# Mutations in a minibinder against a plasmid stabilization system protein

The target was a plasmid stabilization system protein from the Patescibacteria group.

Target sequence: MYIIKFTPTGKKDFESLPNNIKKRVQEKLRSNALLPNPLIRAKPLVDLPPSTHRFRIGKYRASFYIENKIIFIERLETRGRAYQR

Starting binder sequence: SERRFLRRIDNLAVRNGLSEPDIDDIIDAADNIANAVAQGESAAAIQFLIDEFINTMKKAASPETVEQGIAILEEFLREQ

The predicted pose of the binder on its target:
């Protein structure tokens, strides 16, 4: 079981969200953190240190890295749907 | 391809009138499968994600729509 924490940048991103979106993001992050391996719901990132992976949460992407069973959310931002091209 | 798979699932969900939160949940689940396949995750991990996708669809869609979603997923997996 993992613990979710926000870096200063990630916290700023999270606090800017509407309250209903905050709730949905928190629920999804908790669900991911309950897995034995949260990375099965993540995509690896290239060239975005310190983040190593990204969760998809609807329109939002949560970039993160893991240290000592703590998931550190670095950024939380919107993107278009990945299948759109 | 991964993009075509996600587009087909999205089109299915929109065509059947699913709400945007339900579509988001379904696409998230489908994307997790595609990423796990691309990363060479274990069969057990991929099956867990497949079960999540199916359950997510069942919560939001008719049995017919779920069947169509499974068919799209099966086609994607065969291409891999």
């Amino acid at each position: 079981m993992y613990i979710i924490k926000f870096t200063p940048t990630g916290k700023k991103d999270f606090e800017s969200l509407p309250n209903n979106i905050k709730k949905r993001v928190q629920e999804k992050l908790r669900s991911n953190a309950l897995l034995p391996n949260p990375l099965i719901r993540a995509k690896p990132l290239v060239d975005l240190p310190p983040s190593t992976h990204r969760f998809r949460i609807g329109k939002y992407r949560a970039s993160f890295y893991i240290e000592n069973k703590i998931i550190f959310i670095e950024r939380l931002e919107t993107r278009g749907r990945a299948y759109q091209r | 391809s991964e993009r075509r798979f996600l587009r087909r699932i999205d089109n299915l969900a929109v065509r059947n009138g699913l709400s945007e939160p339900d579509i988001d949940d379904i696409i998230d689940a489908a994307d997790n499968i595609a990423n796990a396949v691309a990363q060479g995750e274990s069969a057990a991990a991929i099956q867990f994600l497949i079960d999540e996708f199916i359950n997510t669809m069942k919560k939001a869609a008719s049995p017919e729509t779920v069947e169509q979603g499974i068919a799209i997923l099966e086609e994607f997996l065969r291409e891999q």

All structures and binding outcomes described here were computed rather than measured.

## D10E, F48W and L49R

In terms of predicted binding, D10E, F48W and L49R together made the binder far inferior to the parent sequence, here the starting design. In binder helix 3, F48 had rested against target L35 and I40, and L49 against target I40, while D10 in helix 1 had no lasting contact. The mutant could not be placed reliably on the target. A larger ring or a charge may have suited this hydrophobic patch poorly, although no single mutation could be blamed. None was kept.

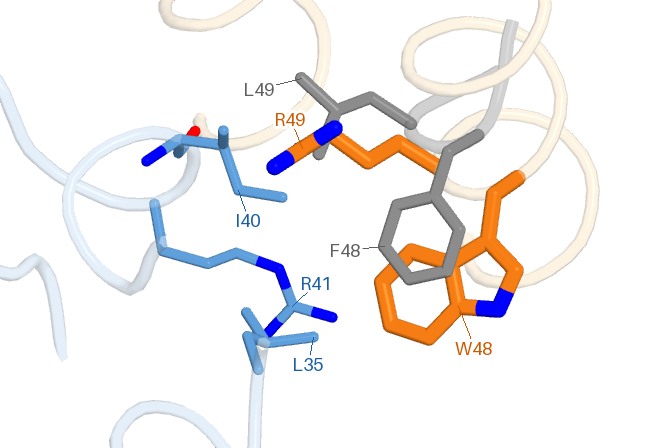
F48W and L49R, with old side chains in gray, new ones in orange and target L35, I40 and R41 in blue. Only one of the repeated predictions is pictured each time, with dashes for its possible hydrogen bonds; some don't hold up in repeat predictions, and the text doesn't count them.

## G40K

When introduced into the binder, G40K improved predicted binding. Neither glycine nor lysine at this loop position made a persistent contact with the target, so the contacts did not explain the gain. This design became the parent sequence.

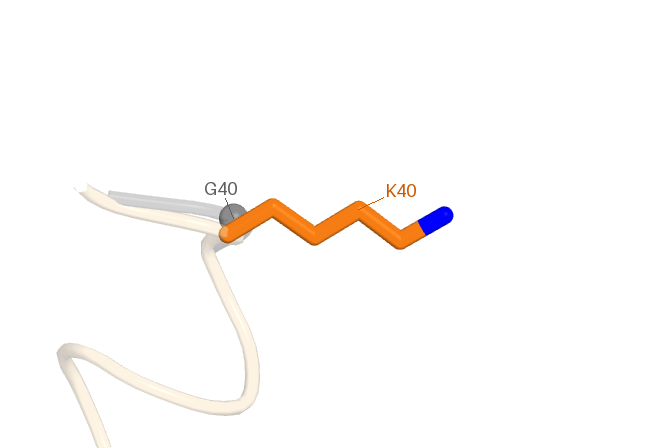
G40K in the binder, with no target residue close enough to be drawn.

## N35D

With N35D, the binder's modelled hold on the target became far looser. N35 in binder helix 2 had lain against target K43, and the mutant yielded no dependable model of the complex. An aspartate near a lysine might seem favorable, so the old contact offered no clear explanation. One possibility was that the charge was poorly accommodated on an already acidic helix face. N35 was retained.

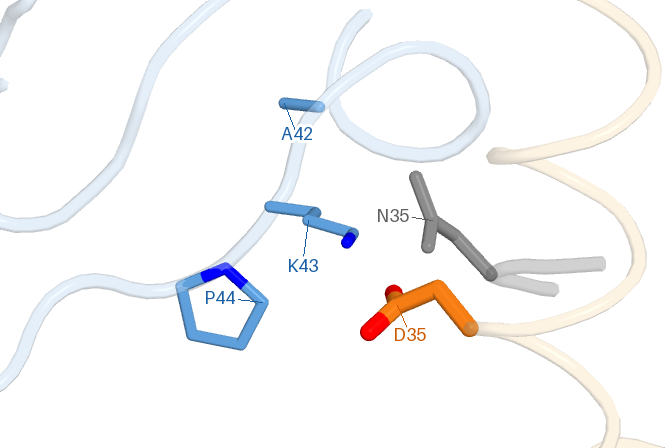
N35D beside target A42, K43 and P44.

## P21Y, Q47K and V66A

The combination of P21Y, Q47K and V66A appeared to help binding in the prediction. P21 in binder helix 2 had made a backbone hydrogen bond to target R24, whereas Y21 lay against R24 and hydrogen-bonded to target N20. Binder positions 47 and 66, in helices 3 and 4, had no lasting target contact before or after. The tyrosine was a plausible contributor, but its effect was not isolated. All three mutations entered the parent sequence.

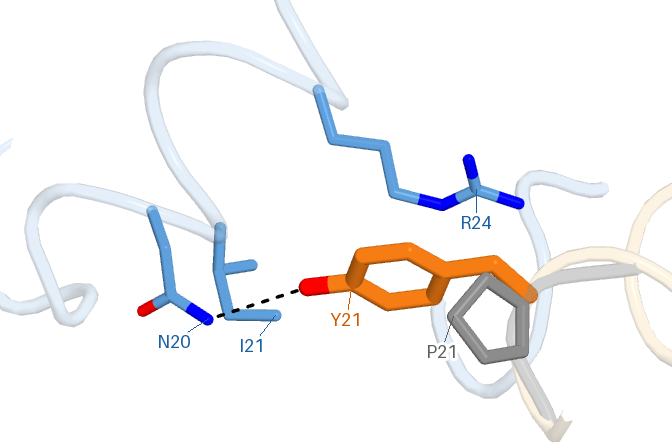
P21Y with target N20, I21 and R24.

## D31W

The D31W variant was predicted to bind the target less well than the parent sequence. D31 in binder helix 2 had packed against target R56 and formed a salt bridge with it. Tryptophan touched both R56 and target K43, and binder N35 gained a hydrogen bond to the backbone of target A42, but the salt bridge was gone. The new contacts apparently did not repay the loss of the charge pair, and the mutation was dropped.

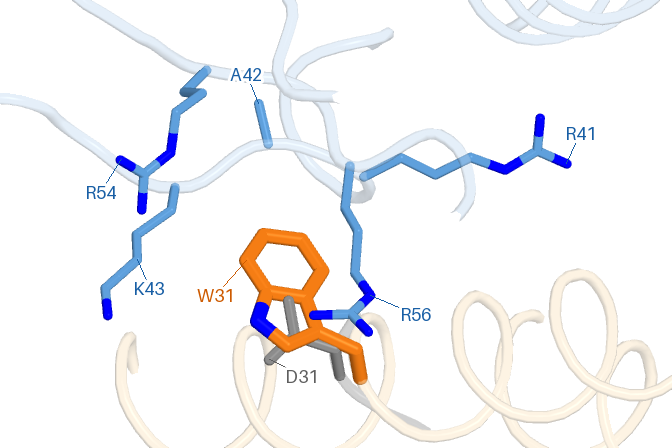
D31W among target R41, A42, K43, R54 and R56.

## D25G

For binding the target, D25G was expected to make the design inferior to the parent sequence. D25 in binder helix 2 had formed salt bridges with target R24 and K28, while glycine maintained no contact. Neighboring acids took over, binder D24 pairing with target R24 and binder D28 with target K28, but binder Y21 lost its hydrogen bond to target N20. The compensation seemed incomplete, and glycine may also have destabilized the helix. D25 stayed.

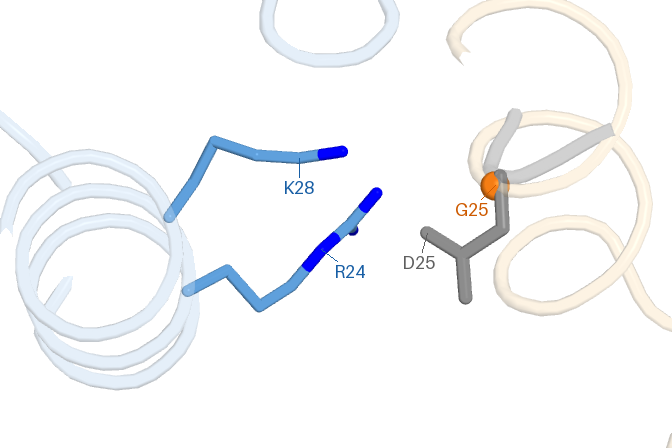
D25G opposite target R24 and K28.

## D24L, I27M and D31N

Introduced together, D24L, I27M and D31N severely impaired predicted binding. All lay in binder helix 2. In the parent sequence, D24 sat against target G58 and formed a salt bridge with target K59, I27 grazed target R56, and D31 paired with that arginine. No reliable bound arrangement emerged for the mutant. Removing acids that faced a basic surface was a likely cause, although the individual effects could not be separated. The design was set aside.

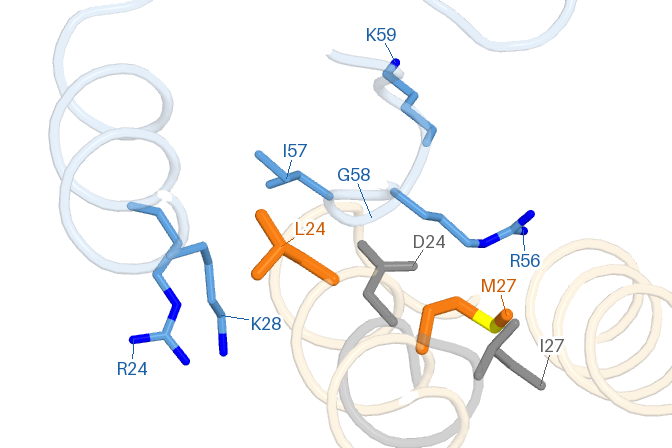
D24L and I27M with target R24, K28, R56, I57, G58 and K59.

## Y21Q

Y21Q left the binder's computed hold on the target neither noticeably tighter nor looser. Glutamine preserved the packing against target R24 but lacked the hydrogen bond to target N20. This suggested that neither that bond nor an aromatic ring was essential at this helix 2 position. The parent sequence kept Y21.

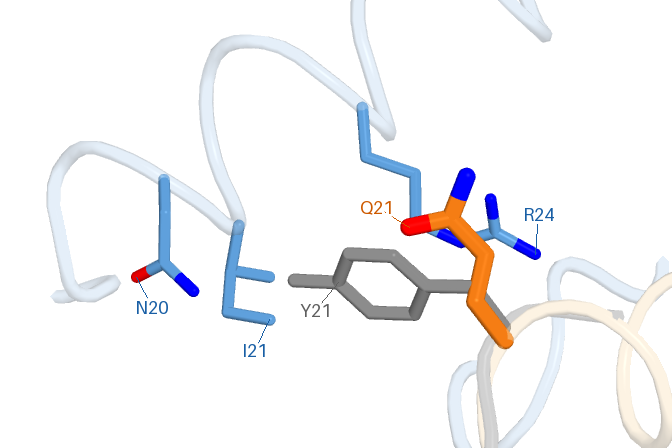
Y21Q near target N20, I21 and R24.

## E20Y

E20Y seemed to hurt predicted binding. E20 in binder helix 2 had formed a salt bridge with target K59 in the starting design, but only brushed it in the current parent sequence. Tyrosine made no sustained contact. Because charges attract without touching closely, the glutamate may still have contributed to the acidic face of the helix. It was retained.

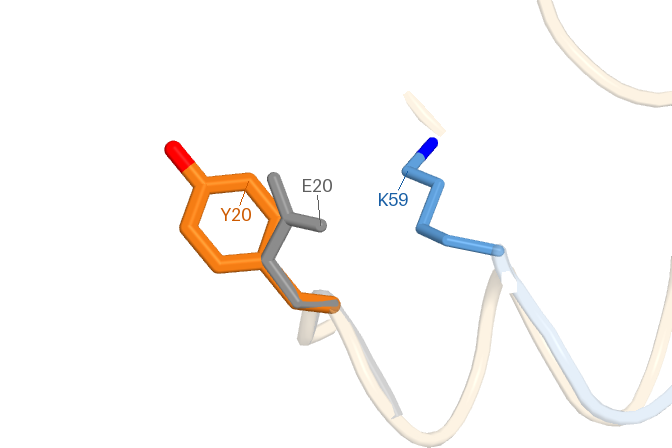
E20Y and target K59.

## Y21E

The Y21E variant was predicted to bind about as well as the parent sequence. Glutamate gave up the hydrogen bond to target N20, still lay against target R24, and added a salt bridge to that arginine. Tyrosine, glutamine and glutamate thus performed similarly, perhaps because the packing they shared mattered more than their polar interactions. Y21 again remained.

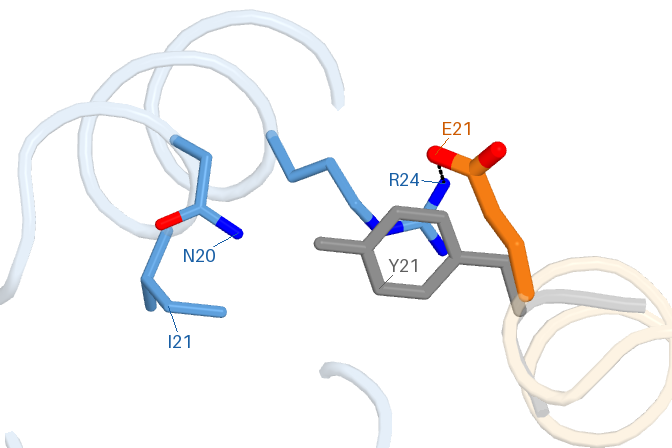
Y21E alongside target N20, I21 and R24.

## L49F

In modelled binding, L49F made the design far inferior to the parent sequence. L49 in binder helix 3 had nestled against target I40, and the mutant's position on the target could not be assigned with confidence. Since phenylalanine is also hydrophobic, the result suggested a requirement for size and shape that a larger, rigid ring did not meet. Leucine was kept.

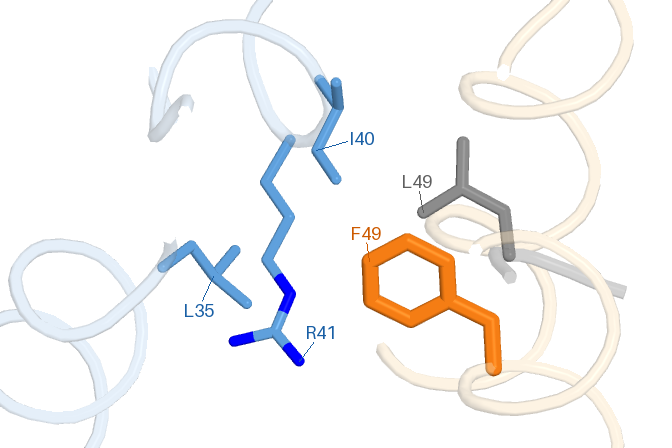
L49F facing target L35, I40 and R41.

## D24N

Placed in the binder alone, D24N greatly impaired predicted binding. Asparagine in helix 2 still rested against target G58, but the salt bridge to target K59 disappeared. Aspartate and asparagine are nearly the same size, so the comparison pointed to negative charge as the important property. Loss of that charge may also have contributed in the earlier design containing D24L. The parent sequence was unchanged.

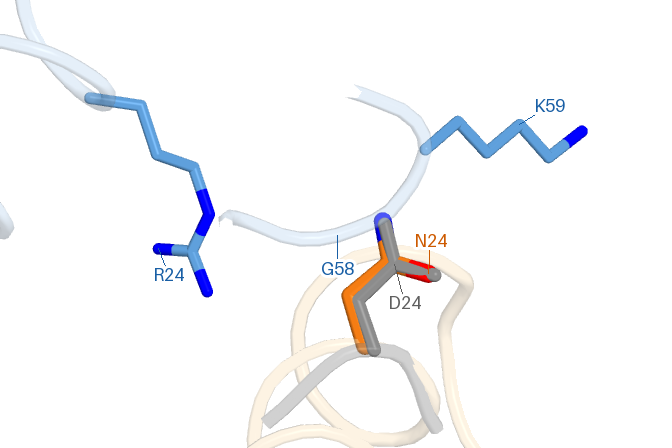
D24N next to target R24, G58 and K59.

## A13L, Q39N and K58R

The combined effect of A13L, Q39N and K58R was a looser predicted hold on the target. Q39 in binder helix 2 had hydrogen-bonded to the backbone of target A42 and packed against target P44, whereas the shorter asparagine only skimmed P44. Binder positions 13 and 58, in helices 1 and 3, had no stable target contact in either design. Lost reach at position 39 was the simplest inference, though the other mutations could have contributed. None was carried forward.

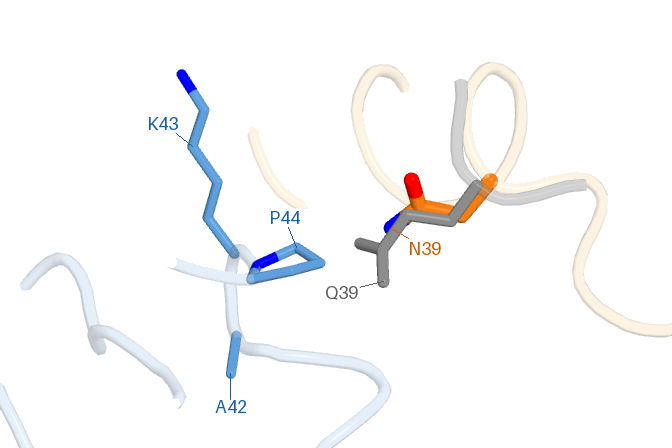
Q39N with target A42, K43 and P44.

## E20D, Q39K and E41H

Taken together, E20D, Q39K and E41H appeared to hurt computed binding. In binder helix 2, D20 lost the glutamate's marginal contact with target K59, and K39 kept the packing against target P44 without the hydrogen bond to the backbone of target A42. In the binder loop, H41 lightly touched target L39 and I40, where E41 had made no regular contact. Either loss in the helix might have mattered, but neither was isolated. The design was discarded.

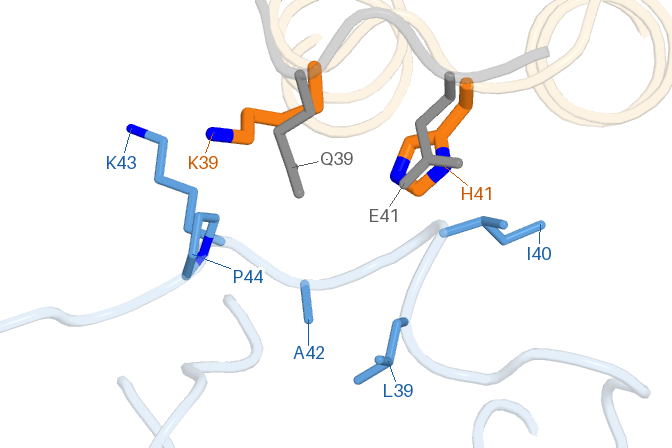
Q39K and E41H near target L39, I40, A42, K43 and P44.

## E41F

The E41F variant was predicted to bind the target better than the parent sequence. Whereas the glutamate in the binder loop had found no consistent partner, phenylalanine packed against target L39 and I40. Its nonpolar ring probably extended the hydrophobic contact that binder F48 and L49 already made around target I40. This design became the parent sequence.

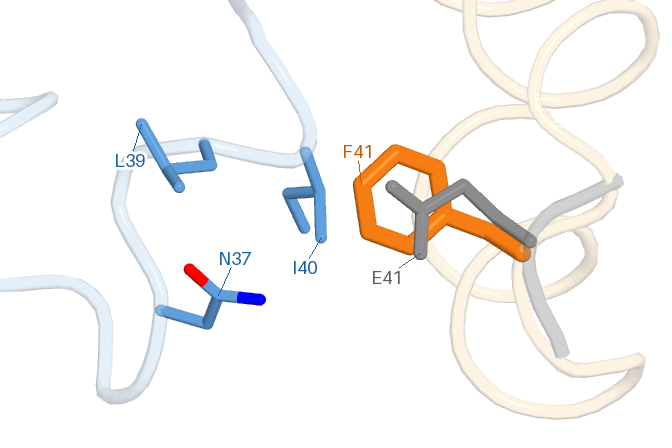
E41F beside target N37, L39 and I40.

## D25S, F41W and E52Q

In terms of expected binding, D25S, F41W and E52Q made the binder far inferior to the parent sequence. Binder D25 had paired with target R24 and K28, F41 had covered target L39 and I40, and E52 in helix 3 had formed a salt bridge with target R41. The mutant gave no trustworthy complex. Serine and glutamine lacked the charge for those pairings, and tryptophan may have been too bulky, but their separate effects remained unknown. None was adopted.

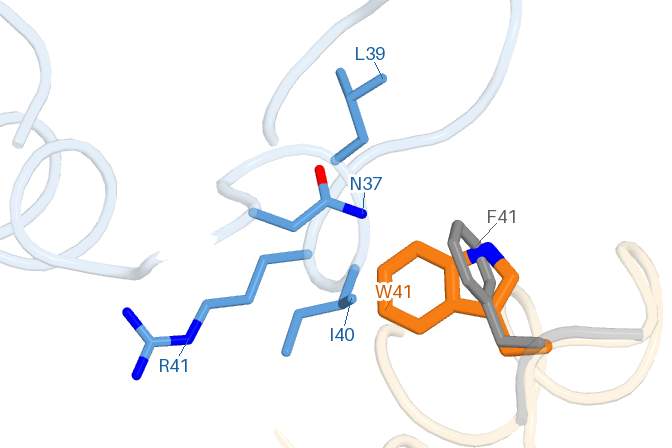
F41W laid onto the parent design's pose, with target N37, L39, I40 and R41.

## The final design: P21Y, G40K, E41F, Q47K and V66A

The best design overall carried P21Y, G40K, E41F, Q47K and V66A. It was predicted to bind far better than the starting design, and its interface was modelled with confidence.

Final binder sequence: SERRFLRRIDNLAVRNGLSEYDIDDIIDAADNIANAVAQKFSAAAIKFLIDEFINTMKKAASPETAEQGIAILEEFLREQ

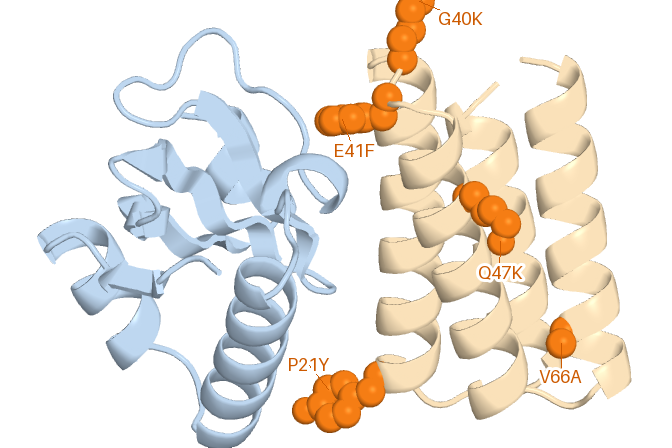
The whole final complex, with the target in pale blue, the binder in pale orange and side chains that differ from the start as orange spheres.

The predictions favored an acidic face on binder helix 2 opposite the target's basic residues: D24 with target K59, D25 with target R24 and K28, and D28 and D31 with target R56. Single mutations supported keeping D25, D31, the peripheral E20 and especially D24. Binder D28 and the residues facing target R41, N32 and E52, also belonged to the interface but were never changed alone.

Around target L35, L39 and I40, the predictions favored well-fitted hydrophobic side chains on the binder: phenylalanine at 41, leucine at 49 and, less certainly, phenylalanine at 48. Binder position 35 did better with asparagine than aspartate, and position 39 probably benefited from a glutamine able to reach the target backbone. Position 21 accepted tyrosine, glutamine or glutamate against target R24, while lysine was preferred to glycine at binder position 40 for no evident reason.

The predictions disfavored neutralizing the interface aspartates, trading a salt bridge for bulk, enlarging binder L49 to an aromatic ring, and assuming that every target lysine would reward another acid.